Replacements in an antibody Fv against a DUF2922 domain-containing protein

The target was the DUF2922 domain-containing protein of Candidatus Avacidaminococcus intestinavium, possibly a single domain of it: MSKVLELVFKDAKGKTKSFNINDPRDTVTKAEAETAMKSIITANVFNTTNGDLTDISEARVRTTVVEPLA

The starting Fv, numbered sequentially along each chain (H: heavy, L: light, target residues unprefixed), was: VH: QVQLLESGGKLVKPGGSLRLSCAASGFTFSNYGMIWIRQAPGKGLEWISYINSDGDNKIYADSLMGRFTISRDNAKNSLYLQMNSLRTEDTAVYYCARDLATGSDPNVPSVGMDHWGQGTLVTVSS VL: DIVMTQSPLSLPVTPGEPASISCRSSQSSVDKKGMHFLEWYLQKPGQSPQLLIYLILLLASGVPDRFSGSGSGTDFTLKISRVEAEDAGVYYCMQANHDSWTFGGGTKVEIK

Predicted complex (target, then binder):
Amino acid sequence: MSKVLELVFKDAKGKTKSFNINDPRDTVTKAEAETAMKSIITANVFNTTNGDLTDISEARVRTTVVEPLA
Amino acid sequence: QVQLLESGGKLVKPGGSLRLSCAASGFTFSNYGMIWIRQAPGKGLEWISYINSDGDNKIYADSLMGRFTISRDNAKNSLYLQMNSLRTEDTAVYYCARDLATGSDPNVPSVGMDHWGQGTLVTVSS
Amino acid sequence: DIVMTQSPLSLPVTPGEPASISCRSSQSSVDKKGMHFLEWYLQKPGQSPQLLIYLILLLASGVPDRFSGSGSGTDFTLKISRVEAEDAGVYYCMQANHDSWTFGGGTKVEIK
């Protein structure tokens, strides 16, 4: 089982950009993730092809399970 | 279980060269950026170098003045640090660590070093 | 280049009491090109460092809830709500962006 925390932002042209973080703790909350994302936006002079990140789109955890066949 | 094991640390004379290795196991090595960090005896931590998962983006601390080269071999699950023109101030324990962020996008900064090796001691002395 | 200044340099603490460690950067994250990520590490005696906090406030996997991070701009804080004996060691903050990584000088936490 693997988990990836996906922090999905919008840039100035409305396109999405995702930052993906391995192995988040099980108890990470939406509020914590969004607080971190707001700090990134506030501090961010990060350039995408569409300009700076301007807004939060989504914070989510993707879980992948791979079962070997018997 | 994620494991990182540094090797190659030894006593060398000033001006010498040394290659450090870091063997990775328990994770898909080719998905992760990797970092070298050092700690002089009794001192704090100093970041040295970063290499992304594909090996095509490499970043070095300015203090190295081009003397060190980071590399990786994803087929062997191994990270390397080639150190040339060694000086006494390079005496330290050298750690490898993996980056918590996924992917190889050069515009995504390192997020955190979630697993570290035990370190290997390099001593540069006459 | 960014300098990360930690205070205090040494922090003796009685078990069960709170602890607070400060980290200040010489540059505001809004003043420097690129994103700034702020992390906290603990190095217990005789061990390799371990990640406690990334992205200012997110706890790493396996880290107890008594740890918390906060801050913005140039000023960041690590708090331990109730210090335990196993929390002894040297705490480091680190800023990271796409072209620069800098550790603070460290804060030694000692259990009285």
């Amino acid at each position: 089982m693997s988990k990836v925390l996906e922090l999905v932002f919008k840039d100035a042209k409305g396109k999405t950009k995702s930052f993906n973080i391995n192995d988040p703790r099980d108890t990470v909350t939406k509020a914590e993730a969004e607080t971190a994302m707001k700090s990134i936006i506030t501090a961010n002079v990060f350039n995408t092809t569409n300009g700076d990140l301007t807004d939060i789109s989504e914070a989510r955890v993707r879980t992948t399970v791979v079962e070997p066949l018997a | 279980q994620v494991q990182l094991l540094e090797s190659g640390g030894k006593l060398v004379k000033p001006g010498g060269s040394l290659r450090l290795s870091c063997a990775a196991s328990g994770f898909t090595f080719s998905n992760y950026g990797m970092i070298w960090i050092r700690q002089a005896p009794g001192k704090g931590l100093e970041w040295i170098s970063y290499i992304n998962s594909d090996g095509d983006n490499k970043i070095y601390a300015d203090s190295l003045m081009g003397r060190f080269t980071i590399s990786r071999d994803n087929a062997k699950n191994s990270l390397y640090l080639q150190m040339n023109s060694l000086r006494t101030e390079d005496t330290a324990v050298y750690y490898c660590a993996r980056d918590l962020a996924t992917g190889s996008d050069p515009n995504v900064p390192s997020v955190g070093m979630d697993h570290w090796g035990q370190g290997t001691l390099v001593t540069v002395s006459s | 280049d960014i300098v990360m200044t930690q205070s205090p340099l040494s922090l003796p603490v009685t078990p069960g009491e709170p602890a607070s460690i400060s980290c200040r950067s010489s540059q505001s994250s809004v003043d420097k090109k690129g994103m700034h990520f702020l992390e906290w590490y603990l190095q217990k005696p005789g061990q390799s460092p371990q990640l406690l906090i990334y992205l200012i406030l997110l706890l790493a996997s396996g880290v107890p809830d008594r740890f918390s991070g906060s801050g913005s701009g140039t000023d960041f804080t690590l708090k331990i709500s109730r210090v335990e004996a196993e929390d002894a060691g040297v705490y480091y903050c680190m800023q990271a962006n796409h072209d620069s990584w800098t550790f603070g000088g460290g804060t030694k936490v000692e259990i009285k």

All structures and outcomes here were predicted by computation, and none was tested experimentally.

The H:Y32S+L:K32Y+L:L58R mutant was compared with the starting design, and its predicted binding was far worse. H:Y32 had rested on N22 and L:L58 on the helical residues E32 and A36, while L:K32 had grazed V45. No reliable pose emerged, so any pairing of the new arginine with E32 could not be assessed.

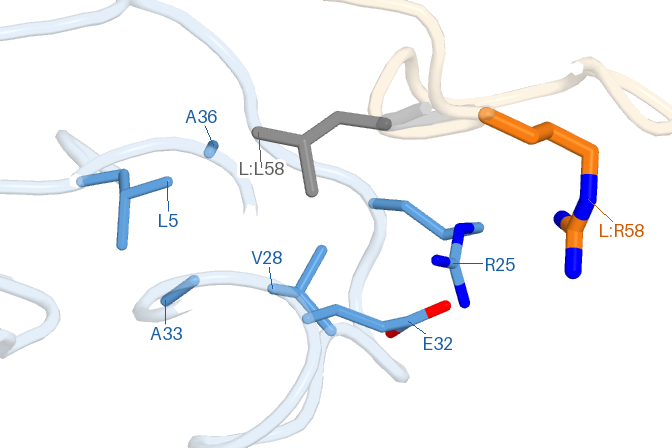
L:L58R near target E32, A33 and A36, with the old side chain gray, the new one orange and target residues blue. In every panel, a dashed line is a polar contact in that particular model; the text counts only contacts that most of the models share.

H:L100G+L:K33M+L:F37L was modelled as roughly affinity-neutral and was not kept. Glycine gave up packing on I21 but retained one backbone hydrogen bond to N22. In a shifted pose, L:L37 left F19, kept I40 and reached S39 and V45, and L:L55 gained A36. L:M33 stayed peripheral. The new packing may have offset the losses.

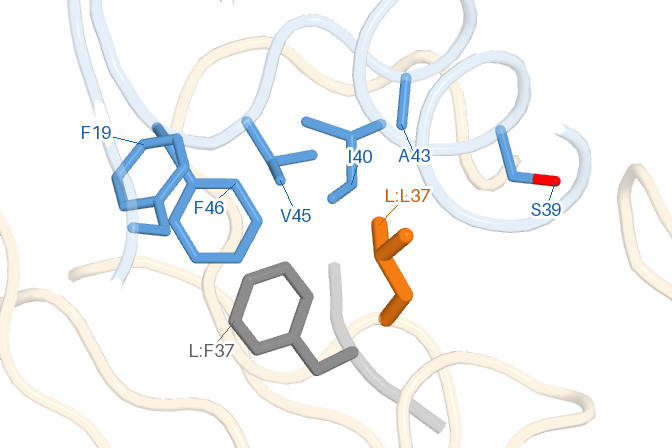
L:F37L with target F19, S39, I40 and V45.

Under H:G33A+H:L100M+H:A101N, predicted binding improved, making this the best design so far. Methionine, also nonpolar, preserved the leucine's packing on I21 and backbone hydrogen bonds with N22. H:A33 made no stable contact, and H:N101 only brushed N20 and N22. Elsewhere, H:N31 gained a hydrogen bond to N22 and L:I56 met S39, while H:T102 lost packing on N22. No single replacement clearly explained the gain.

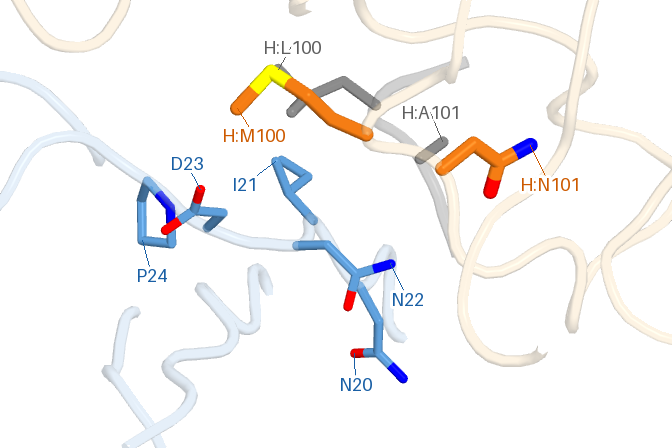
H:L100M and H:A101N beside target N20, I21 and N22.

The H:N31Q+H:Y32N+H:D114T+L:Y54G mutant was set against the best design so far, and its computed binding was far worse, with no dependable pose. H:N31 and H:Y32 had engaged N22, and L:Y54 had covered I21. Losing the aromatic rings probably outweighed any relief from removing the negative charge of H:D114 beside D23.

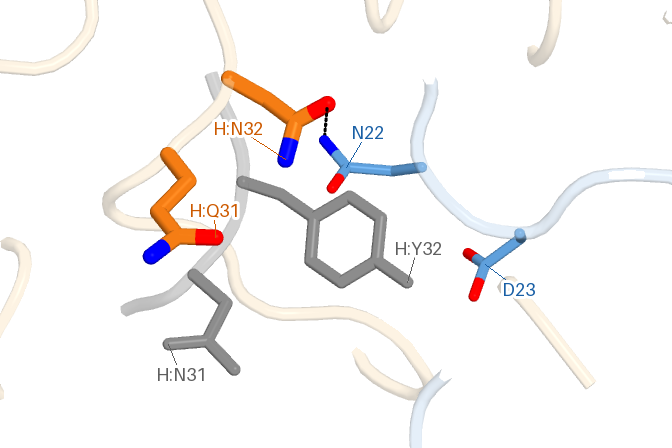
H:Y32N and H:N31Q with target N22 and D23.

H:D105Y+H:V111I+L:F37K+L:Y54R was predicted to reduce affinity sharply, and the binder could not be placed with confidence. H:D105 had formed a salt bridge with K17, L:F37 had lain against F19, and H:V111 and L:Y54 against I21. Positive charges were plausibly poor substitutes for rings on this hydrophobic strand surface.

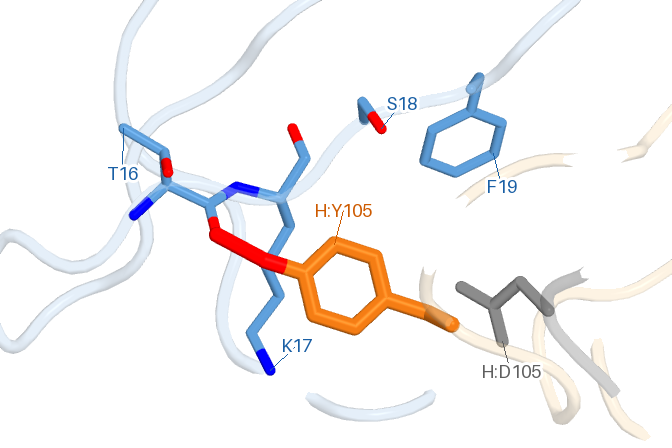
H:D105Y with target K17, S18 and F19.

Modelled binding under L:K33S+L:L57E+L:L58F was severely impaired, leaving no trustworthy pose. L:K33 had contacted N47 and N50, and the two leucines had together covered E32, T35 and A36. A carboxylate near acidic E32 and a bulkier ring may both have suited that helix poorly.

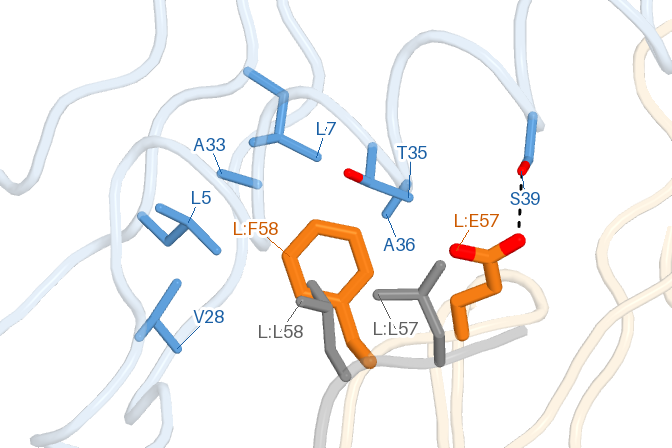
L:L58F and L:L57E near target A33, T35 and A36.

On comparison, H:N107D+H:V108I+L:M35A+L:H36A was predicted to bind far better, and it became the best design so far. H:D107 turned a glancing contact with K17 into a salt bridge, and H:I108 kept F19 with a larger nonpolar side chain. Neither alanine held a contact, although L:M35 had lain on F19, N44 and L53 and L:H36 had skimmed A43 and N44. The charge pair may have helped, but its share was not isolated.

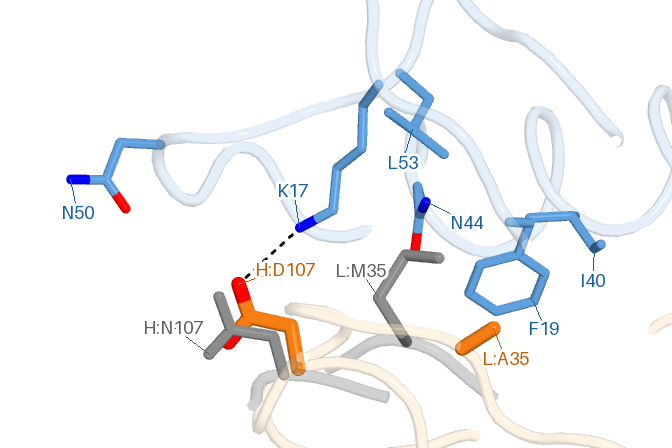
L:M35A and H:N107D with target K17, F19, N44 and L53.

H:D114R+L:D31Y+L:Y54L was an affinity-reducing change in the prediction. H:R114 removed the like-charge approach to D23 without forming a salt bridge, and L:Y31, like the aspartate, found no partner. L:L54 still met I21, while L:L55 gained I40 and L:L57 lost A36. Leucine perhaps covered I21 less well than the broad tyrosine ring.

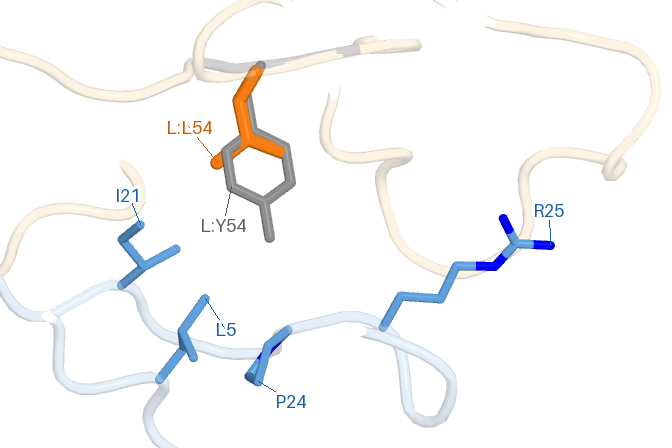
L:Y54L with target L5, I21, P24 and R25.

With H:N31L+L:S29Q+L:D31F+L:Y54V, computed binding was greatly impaired. The first three new side chains made no lasting contact, and H:L31 lost the asparagine's faint touch on N22. The short L:V54 scarcely reached I21. That lost packing was the likeliest cause, despite L:L55 gaining I40.

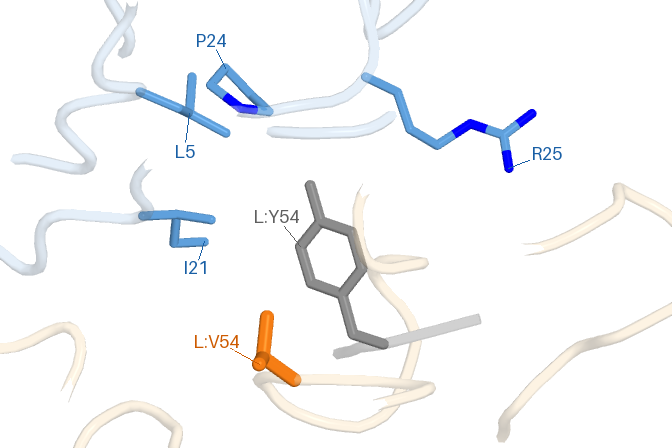
L:Y54V with target L5, I21, P24 and R25.

The L:L55R+L:L57D+L:L58I mutant was weighed against the best design so far, and its predicted binding was far worse, without a credible pose. L:L55 had sat loosely beside L7, I21, A36 and I40, a nonpolar setting unlikely to accommodate arginine. L:L57 and L:L58 had both leaned on E32 and A36, where aspartate risked repulsion from E32.

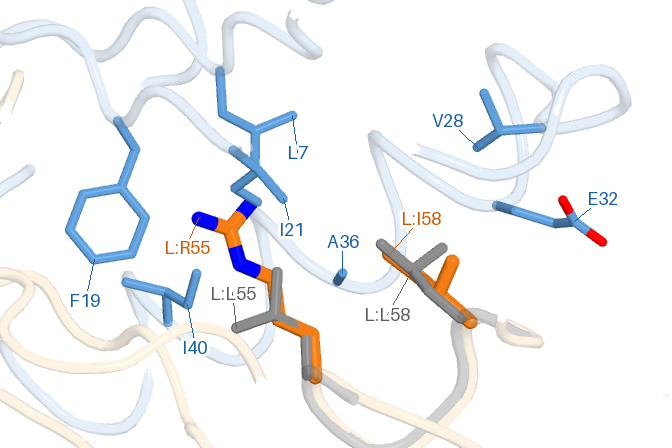
L:L55R and L:L58I, laid onto the earlier design's pose, with target L7, I21, E32, A36 and I40.

H:N31M+H:T102P+L:K32R+L:L55G was computed to be strongly affinity-reducing. Marginal contacts gave way to firmer ones: H:M31 made a backbone hydrogen bond to N22, H:P102 met N20 and L:R32 met V45. L:G55 lost only light touches on L7 and I21, so the contacts did not explain the drop. Proline and glycine may have disturbed the loop backbones.

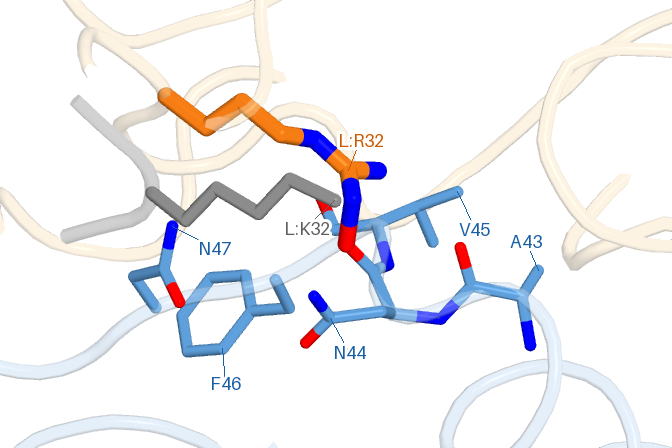
L:K32R with target V45, F46 and N47, the old binder laid onto the new pose.

Expected binding under H:N101S+L:Y54K+L:L58S+L:S61V was heavily impaired. L:K54 lost I21, and L:S58 exchanged helix packing for a backbone hydrogen bond to R25. H:S101 and L:V61 remained marginal. As the pose moved, H:M100 and H:V111 also left I21, and the salt bridge from H:R98 to D23 broke. Uncovering I21 probably cost more than the new polar contacts returned.

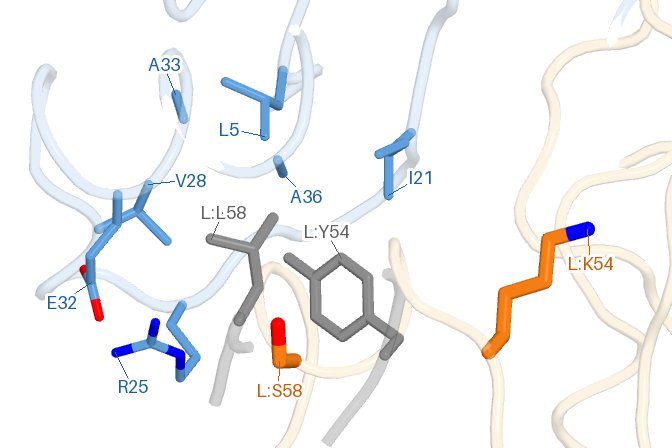
L:L58S and L:Y54K with target I21, R25, E32 and A36.

When H:M100Q+L:S29Y+L:G34Q+L:L59E was evaluated, its modelled binding was far worse. H:Q100 kept the methionine's contacts and added a hydrogen bond to the N22 backbone, while L:E59 stayed on R25 and added a salt bridge. L:Y29 and L:Q34 held no contact. These changes did not account for the result, although removing polar groups from water can cost more than their new bonds repay.

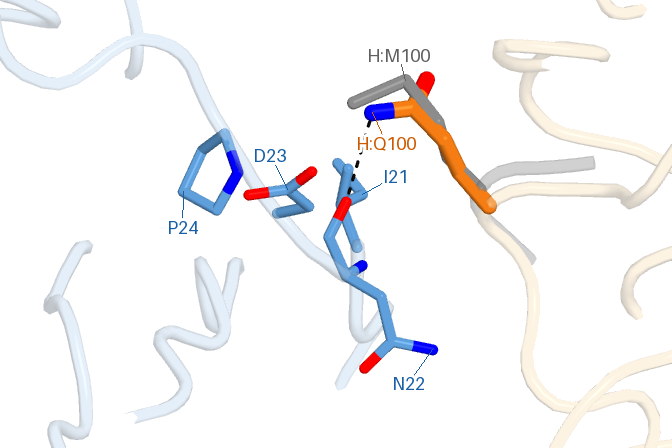
H:M100Q beside target I21, N22 and D23.

H:N101R+L:K32R+L:L57F+L:A60Y was predicted to lower affinity greatly. L:F57 kept T35 and A36 but lost E32, and L:Y60 lost the alanine's backbone hydrogen bond to R25. Both arginines only skimmed the target, like their predecessors. The larger rings may have fitted poorly, despite new heavy-chain packing on F19, F46 and N47.

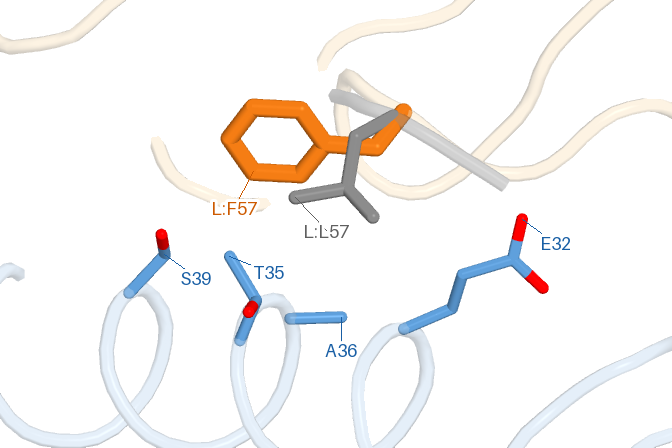
L:L57F with target E32, T35, A36 and S39.

Under L:G34S+L:Y54M+L:L55W+L:L59W, predicted binding was badly impaired, and no convincing pose was found. L:Y54 had rested on I21 and L:L59 on R25, whereas L:G34 had lacked a stable contact. Tryptophan may have overfilled the space that L:L55 had occupied between I21 and the helix.

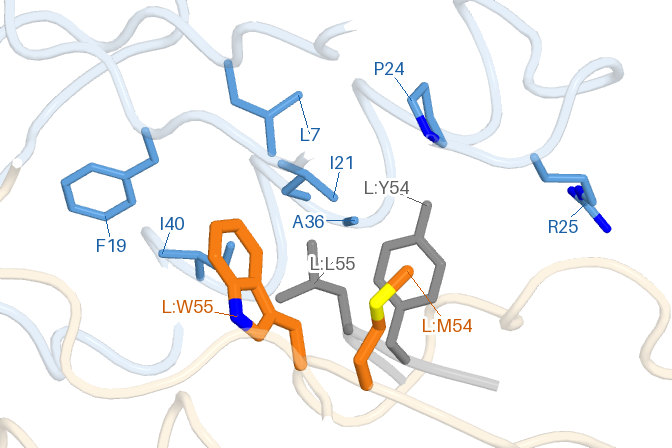
L:L55W and L:Y54M with target L7, I21, A36 and I40.

The H:Y32D+H:M100I+H:D107N+L:F37Y mutant was compared with the best design so far, and its computed binding was worse. H:D32 hardly reached N22, and H:N107 lost the salt bridge with K17. H:I100 lay on I21 and N22 but dropped a hydrogen bond, while L:Y37 added V45 to F19 and I40. The losses apparently outweighed the added packing.

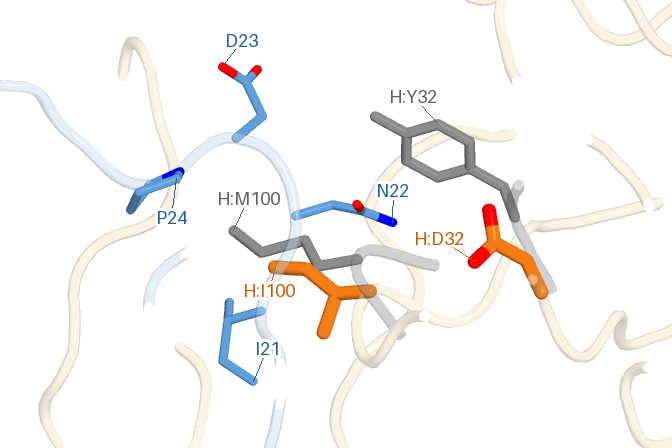
H:M100I and H:Y32D with target I21, N22 and D23.

H:S53P+H:P106M+L:K32S+L:H98L was modelled as affinity-enhancing and was kept. Where proline had made no stable contact, H:M106 nestled against F9, K17, S18, F19, T48 and L53, and L:L98 newly reached F46. H:P53 and L:S32 held no contact. H:N101, H:G103 and H:S104 gained hydrogen bonds to the backbone of N20 or S18, while the salt bridges to K17 and D23 disappeared. Nonpolar burial and strand pairing probably more than compensated.

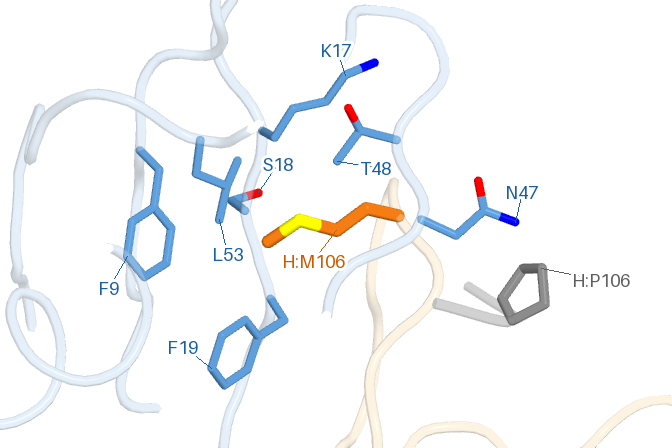
H:P106M with target F9, K17, F19, T48 and L53, the old binder laid onto the new pose.

That mutant was the best design overall, predicted to bind far better than the start and with a confidently modelled interface. It combined H:G33A+H:L100M+H:A101N, H:N107D+H:V108I+L:M35A+L:H36A and H:S53P+H:P106M+L:K32S+L:H98L.

Its sequence was: VH: QVQLLESGGKLVKPGGSLRLSCAASGFTFSNYAMIWIRQAPGKGLEWISYINPDGDNKIYADSLMGRFTISRDNAKNSLYLQMNSLRTEDTAVYYCARDMNTGSDMDIPSVGMDHWGQGTLVTVSS VL: DIVMTQSPLSLPVTPGEPASISCRSSQSSVDSKGAAFLEWYLQKPGQSPQLLIYLILLLASGVPDRFSGSGSGTDFTLKISRVEAEDAGVYYCMQANLDSWTFGGGTKVEIK

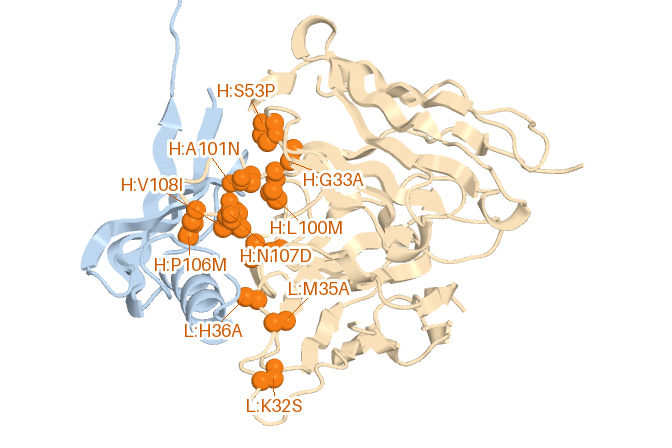
The whole final complex, with the target pale blue, the binder pale orange and side chains that differ from the start as orange spheres.

The predictions favored a CDR-H3 that hydrogen-bonded along the target backbone from S18 to N22, using H:M100 through H:D105, with nonpolar side chains covering the adjoining surface. H:M100, H:V111 and L:Y54 covered I21, while H:I108 and L:F37 covered F19 and F46, joined on F46 by L:L98. The long, flexible H:M106 reached F9 and L53. Against the helix, the models preferred leucines at L:55, L:57 and L:58. At the edge, they retained H:Y32 on N22, and L:L59 and acidic L:D65 on R25.

The predictions disfavored every mutant that replaced H:Y32, L:Y54 or the leucines at L:55 and L:57 to L:59, although each such replacement came with others. On that evidence, they argued against introducing charge over the hydrophobic patch, enlarging or shrinking those leucines, and trading nonpolar packing for an extra salt bridge or side-chain hydrogen bond.